# Side-chain changes in a minibinder against an Lrp/AsnC protein

The target is an Lrp/AsnC ligand binding domain-containing protein from Acinetobacter.

Target sequence: MTIGLSCHSKESLSQFEDVITATDEVTECHTITGSVEYLLRVEVADIKSYKKFHTDVLGTIPSISSITSFLVMDTTKNRYTNL

Starting binder: SPLEGVEMLRDENGNPVGMLTRFTQPIAESELDDILAYHDHYVAIDKNGNPRRISRAEARRILAAKLAAERAQ

A model of the two together, with the target as the first chain:
Amino acid sequence: MTIGLSCHSKESLSQFEDVITATDEVTECHTITGSVEYLLRVEVADIKSYKKFHTDVLGTIPSISSITSFLVMDTTKNRYTNL
Amino acid sequence: SPLEGVEMLRDENGNPVGMLTRFTQPIAESELDDILAYHDHYVAIDKNGNPRRISRAEARRILAAKLAAERAQ
């Protein structure tokens, strides 16, 4: 999941990072160099918890402008590394 | 087994290109549209890590195939 922000102020980025840091469902959060986009690894139990994550976590961040779904078509271990 | 997440994917320049939400409990195929409704864009990542933009319908087919493969185990 990648999150695009519509506002690039220091305050808007800090607000996003504070919310994400406080959220247990988000197990990884990475920034894209030269961008204000974030890449999240999210772990939830079921669809109800997923909907609640969108409402209670992402819904509290007004600067979110886009959400992109990424699907891995061919992985044997759900893992990719650049060495 | 739940629909498993994806660790960090990187493009040819080493930039992060995406992650997938992991569900720790089983997801029914009928629930896939509920997941996809939250996303604005869909990107498939091939075995070489190359991103390709896809339609919601193709994203749904990929996820349904993954669920079917997990049930076969």

However plausible, the structures and binding effects described here are computed predictions, not measurements.

## Round 1: p.Arg22Asn

The change p.Arg22Asn has essentially no effect on predicted binding. In the binder's first strand, asparagine trades a salt bridge with target Glu43 for a hydrogen bond, but removes a like charge near target Arg41. These effects may cancel. The reference, meaning the best design so far, remains the starting binder; only improvements carry forward.

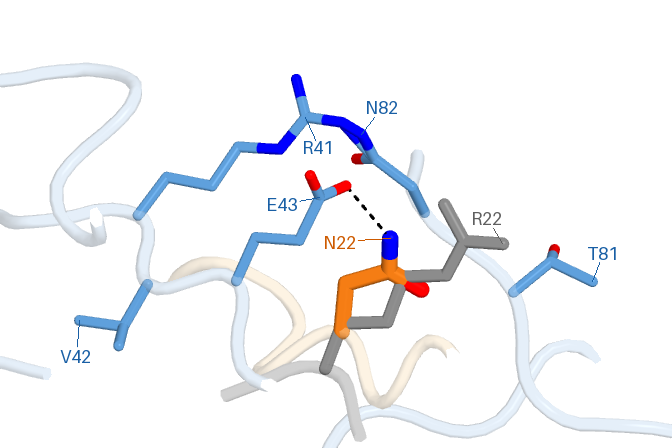
Binder p.Arg22Asn (old side chain gray, new orange) beside target Arg41, Val42 and Glu43 (blue). In every panel, a dashed line is a polar contact in that particular model; a bond that most other predictions lack is treated as absent in the text.

## Round 2: p.Tyr38His/p.Val43Trp

Swap in p.Tyr38His/p.Val43Trp and the design is predicted to bind much like the reference. In the binder's first helix, His38 exchanges target His54 for Ile47. In its second strand, Trp43 meets target Val72 instead of Phe70, and its backbone pairing slides two residues along, without evident benefit.

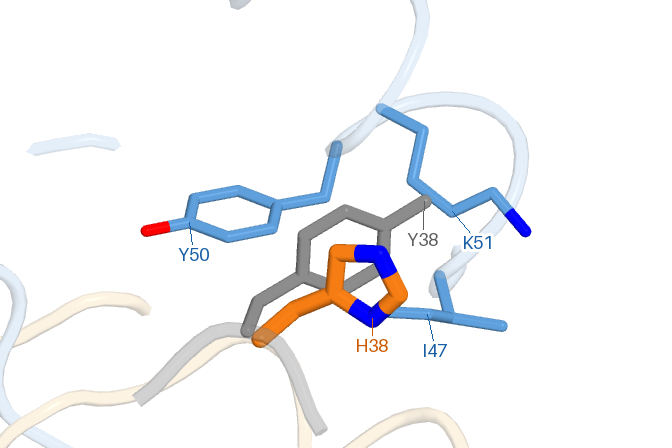
Binder p.Tyr38His near target Ile47, Tyr50 and Lys51, old binder superimposed.

## Round 3: p.Leu3Phe/p.Leu20Arg

For p.Leu3Phe/p.Leu20Arg, the predicted verdict is a gain. Binder loop residue 20 moves from target Phe70 to Val72, while binder position 3 makes no steady contact before or after. The contacts do not explain the gain. Both changes enter the reference.

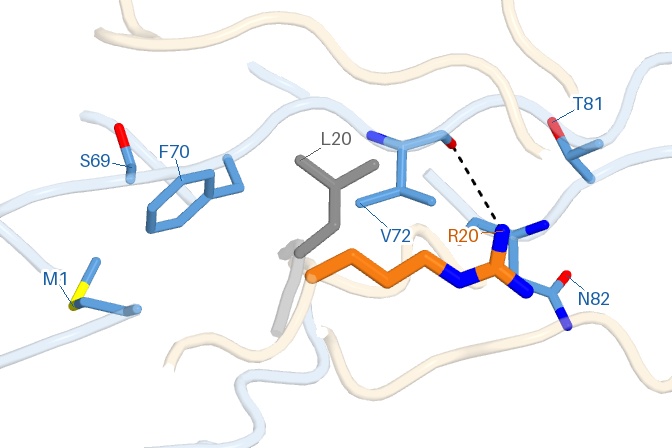
Binder p.Leu20Arg near target Phe70 and Val72.

## Round 4: p.Val17Ile/p.Thr21Val

The pair p.Val17Ile/p.Thr21Val gives a far worse predicted binder. Previously, the binder's loop backbone at Val17 bonds to target Thr2, and its first-strand Thr21 rests against target Val42 and Tyr50. The variant cannot be placed reliably, leaving the cause unclear.

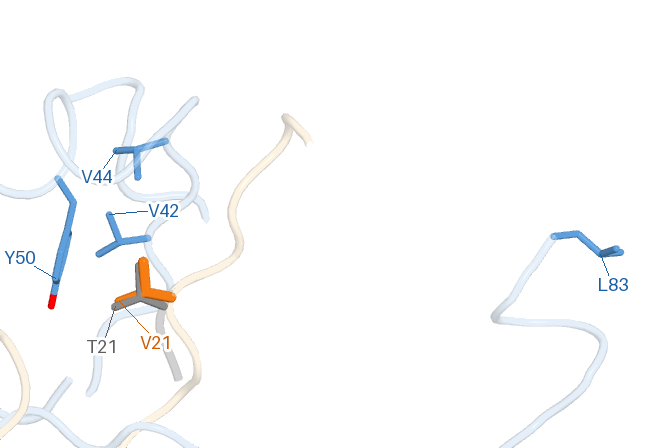
Binder p.Thr21Val near target Val42 and Tyr50.

## Round 5: p.Met19Tyr/p.Thr21Leu/p.Val43Tyr

Following p.Met19Tyr/p.Thr21Leu/p.Val43Tyr, the design is expected to bind less tightly. Binder Leu21 retains threonine's partners and binder Tyr43 adds target Phe70, but binder loop residue 19 loses its backbone hydrogen bond to target Met1. A rigid ring may fit there less well than flexible methionine, although no change is isolated.

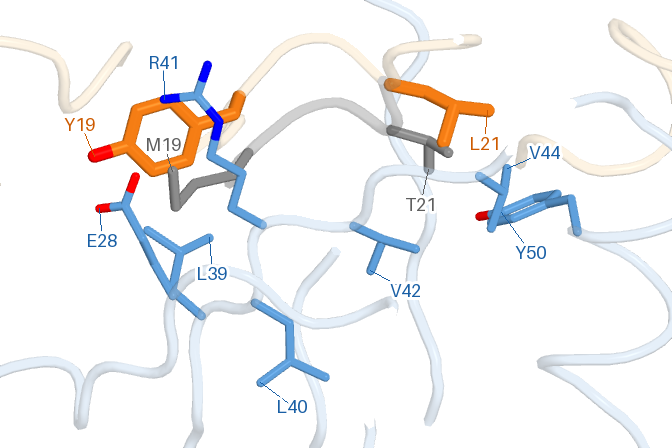
Binder p.Met19Tyr/p.Thr21Leu near target Leu39, Arg41, Val42 and Tyr50.

## Round 6: p.Arg22Met/p.Ile62Trp

The pair p.Arg22Met/p.Ile62Trp weakens predicted binding. Unlike arginine or asparagine, binder Met22 offers target Glu43 no polar partner. In the binder's second helix, bulky Trp62 exchanges target Thr75 for Leu71, and the binder repositions. Either change could be responsible.

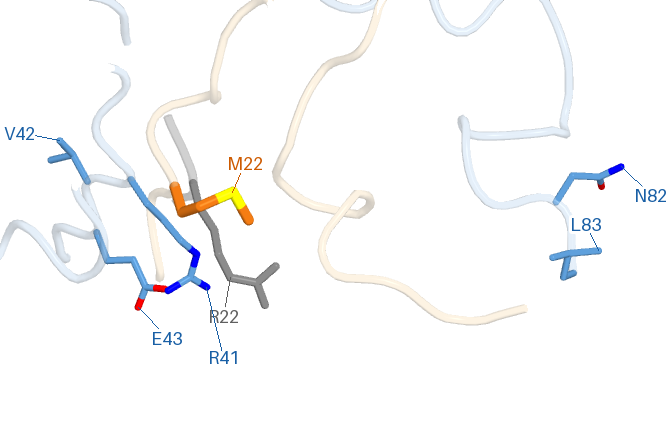
Binder p.Arg22Met near target Arg41 and Glu43.

## Round 7: p.Thr21Leu/p.Val43Phe/p.Ile45Tyr

Swap in p.Thr21Leu/p.Val43Phe/p.Ile45Tyr and the design ends up a far weaker predicted binder. No dependable arrangement emerges. In the reference, binder Val43 and Ile45 touch target Val72 and pair with its strand. Replacing three beta-branched residues, which suit strands, with larger ones may disturb both binder strands.

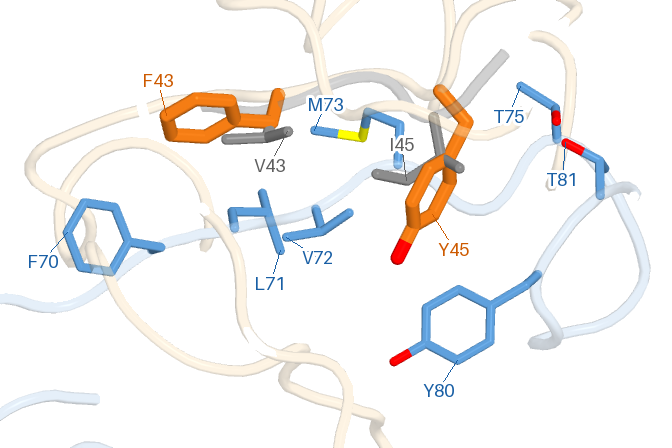
Binder p.Val43Phe/p.Ile45Tyr near target Phe70, Val72 and Met73.

## Round 8: p.Ile54Val

For p.Ile54Val, the computed verdict is neutral. Shortening this binder loop residue leaves it only grazing target Met73, suggesting that its former contact contributes little.

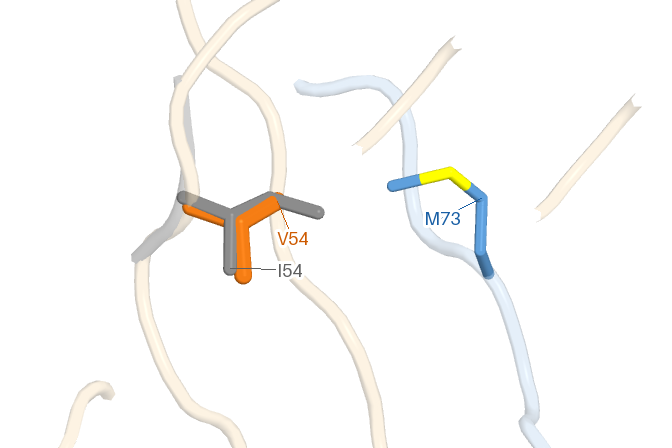
Binder p.Ile54Val near target Met73.

## Round 9: p.Val43Pro

The change p.Val43Pro gives a worse predicted binder. This position keeps its backbone bond with target Leu71 but loses that with Met73, and the binder shifts. Proline lacks an amide hydrogen and constrains the backbone, which probably disrupts strand pairing.

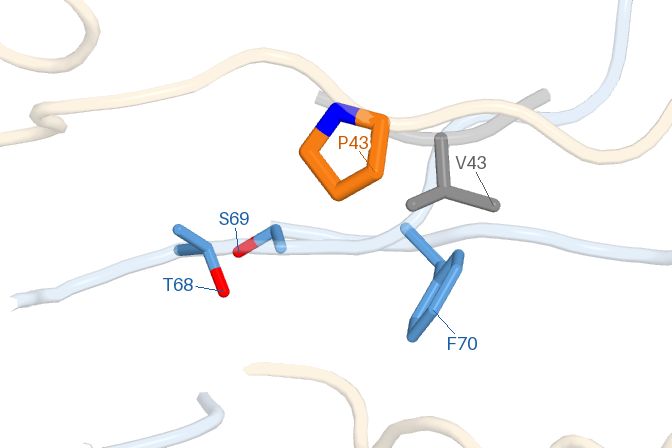
Binder p.Val43Pro near target Thr68, Ser69 and Phe70, old binder superimposed.

## Round 10: p.Thr24Arg/p.Ile45Val/p.Ile54Val

Following p.Thr24Arg/p.Ile45Val/p.Ile54Val, the design is expected to bind more tightly. Binder loop residue Arg24 hydrogen-bonds to the backbone of target Glu43 and lies against Val44 and Ala45. Binder Val45 gives up target Val72 but preserves its backbone bonds. With p.Ile54Val neutral alone, arginine's reach is a plausible but unproven explanation. All three join the reference.

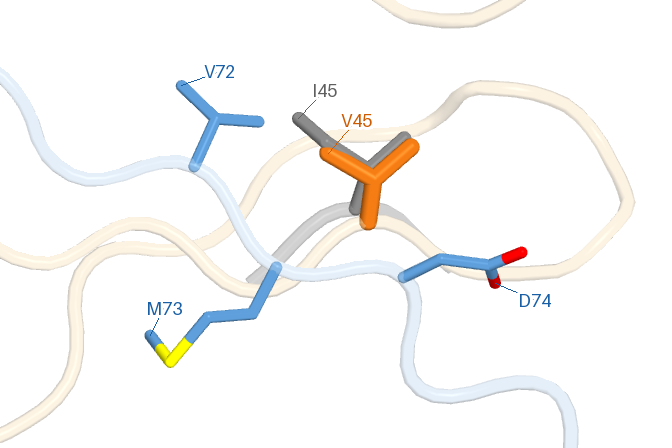
Binder p.Ile45Val near target Val72, Met73 and Asp74.

## Round 11: p.Ile35Lys

The change p.Ile35Lys greatly weakens predicted binding. Ile35, in the binder's first helix, sits against target Ile47 and Leu71; with lysine, the binder's placement becomes uncertain. This nonpolar patch probably accommodates a charge poorly.

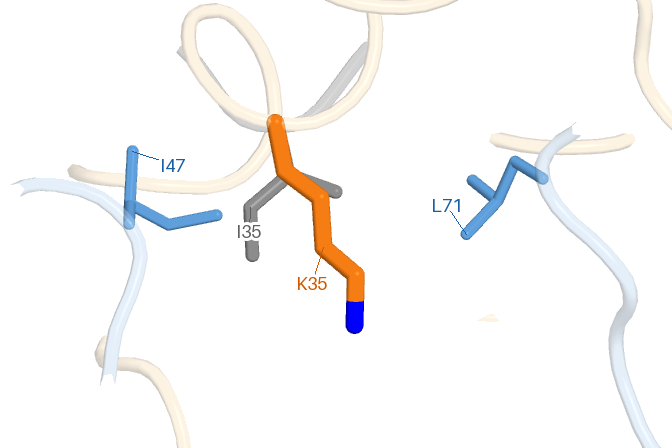
Binder p.Ile35Lys near target Ile47 and Leu71.

## Round 12: p.Leu9Pro

Swap in p.Leu9Pro and the design ends up a stronger predicted binder. This binder loop residue leaves target Phe70 and Val72 for Leu39. Meanwhile, binder Ser1 gains a hydrogen bond to target Glu17, and binder Phe3 reaches target Glu17 and Cys29. Proline's rigidity may steer the amino terminus onto this surface. The variant becomes the reference.

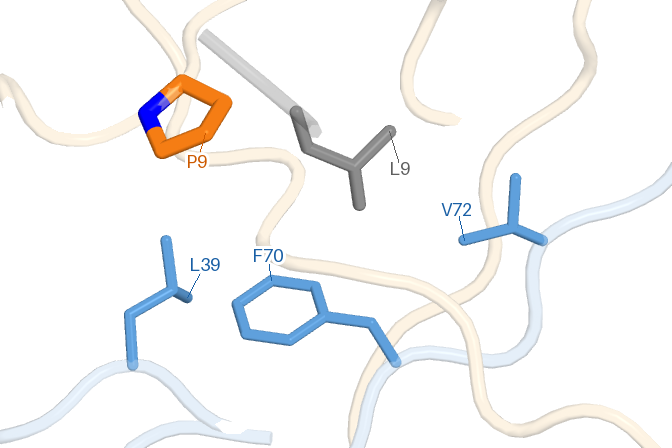
Binder p.Leu9Pro near target Leu39, Phe70 and Val72.

## Round 13: p.Glu31Asp/p.Ile35Gln/p.His39Arg

For p.Glu31Asp/p.Ile35Gln/p.His39Arg, the predicted verdict is a large loss. Binder Asp31 still touches target Ile47, but binder Gln35 loses target Ile47 and Leu71 as the complex rearranges. Binder loop residue Arg39 hydrogen-bonds to target Tyr50, His54 and Ser69, apparently without compensating for the lost nonpolar packing.

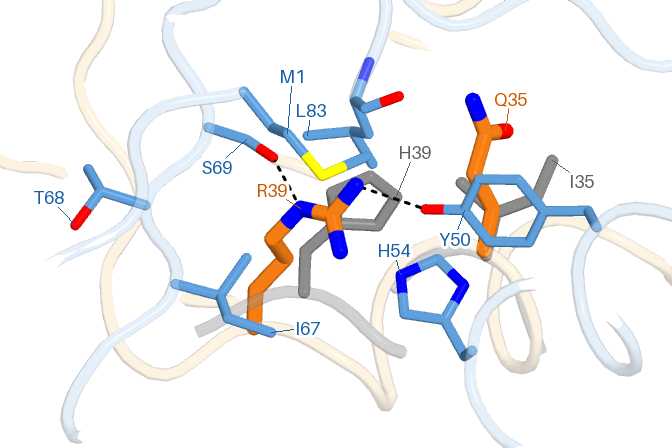
Binder p.Ile35Gln/p.His39Arg near target Tyr50, His54 and Ser69, old binder superimposed.

## Round 14: p.Ile35Met/p.Ile62Leu/p.Leu63Phe

The combination p.Ile35Met/p.Ile62Leu/p.Leu63Phe gives a far worse predicted binder. Binder Met35 trades target Leu71 for Tyr50, while the binder's second-helix Leu62 and Phe63 both acquire target Leu71 in an altered pose. All three remain hydrophobic, so shape probably matters too.

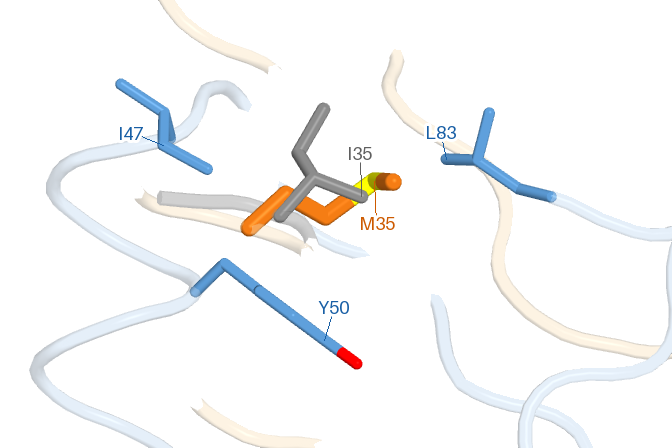
Binder p.Ile35Met near target Ile47, Tyr50 and Leu83, old binder superimposed.

## Round 15: p.Phe3Leu/p.Ile35Glu

Following p.Phe3Leu/p.Ile35Glu, the design is expected to bind far less tightly. Binder Leu3 loses target Cys29, His30 and Tyr38, and binder Glu35 loses target Leu71 and Leu83. Removing a broad ring and placing a charge against a nonpolar patch may both contribute.

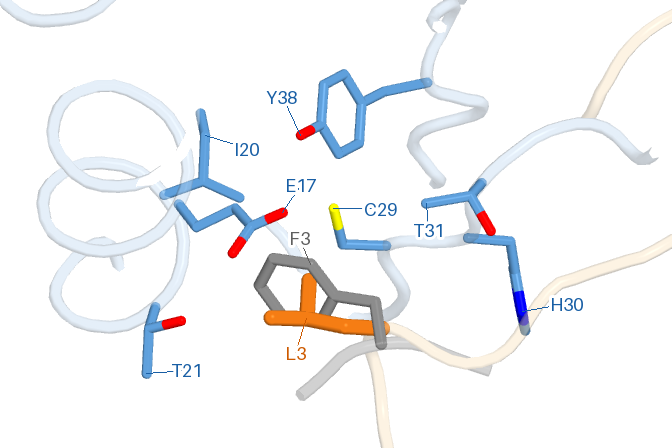
Binder p.Phe3Leu near target Glu17, Cys29, His30 and Tyr38.

## Round 16: p.Arg20Val/p.Ala44Ser/p.Leu63Phe

The combination p.Arg20Val/p.Ala44Ser/p.Leu63Phe weakens predicted binding. Binder Val20 cannot keep the salt bridge that arginine now makes with target Asp74. That loss may outweigh binder Phe63's added contacts with target Leu71 and Leu83. Binder position 44 stays marginal to the interface.

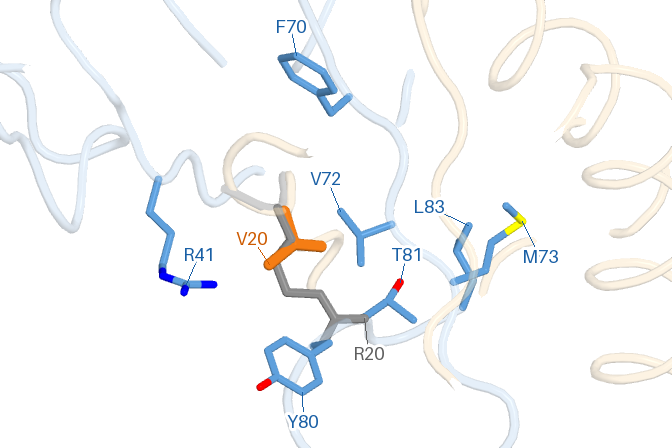
Binder p.Arg20Val near target Val72 and Tyr80.

## Round 17: p.Tyr42Phe

Swap in p.Tyr42Phe and the design ends up a far weaker predicted binder. This second-strand ring moves from target Leu71 to Ser69 as the binder settles differently. Only a hydroxyl is removed, and the contacts do not reveal why it matters.

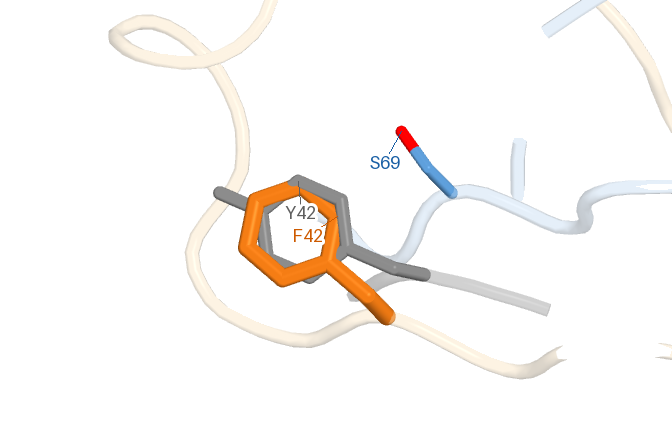
Binder p.Tyr42Phe near target Ser69, old binder superimposed.

## The design and its target

The best design comes from round 12 and is predicted to bind far better than the start. It carries p.Leu3Phe/p.Leu9Pro/p.Leu20Arg/p.Thr24Arg/p.Ile45Val/p.Ile54Val.

Final binder: SPFEGVEMPRDENGNPVGMRTRFRQPIAESELDDILAYHDHYVAVDKNGNPRRVSRAEARRILAAKLAAERAQ

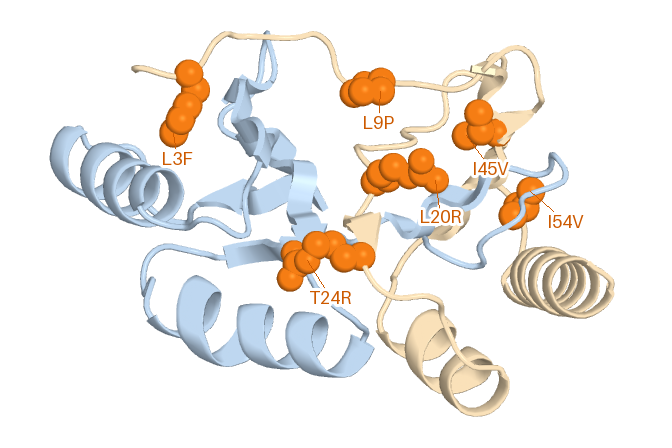
The final complex, target pale blue and binder pale orange, with side chains that differ from the start as orange spheres.

The predictions favor backbone pairing along two target segments: binder residues 22–25 with target Val42–Ala45, and binder residues 40–45 with target Ser69–Thr75. Among binder side chains, single changes most clearly support Ile35 against target Ile47 and Leu71, Tyr42 with its hydroxyl, and Pro9 in the amino-terminal loop. Combined changes more tentatively favor an aromatic ring at binder position 3, arginines at 20 and 24, and a polar residue at 22 facing target Glu43. The predictions argue against charged or polar residues at binder position 35, proline at 43, and enlarging several strand side chains at once.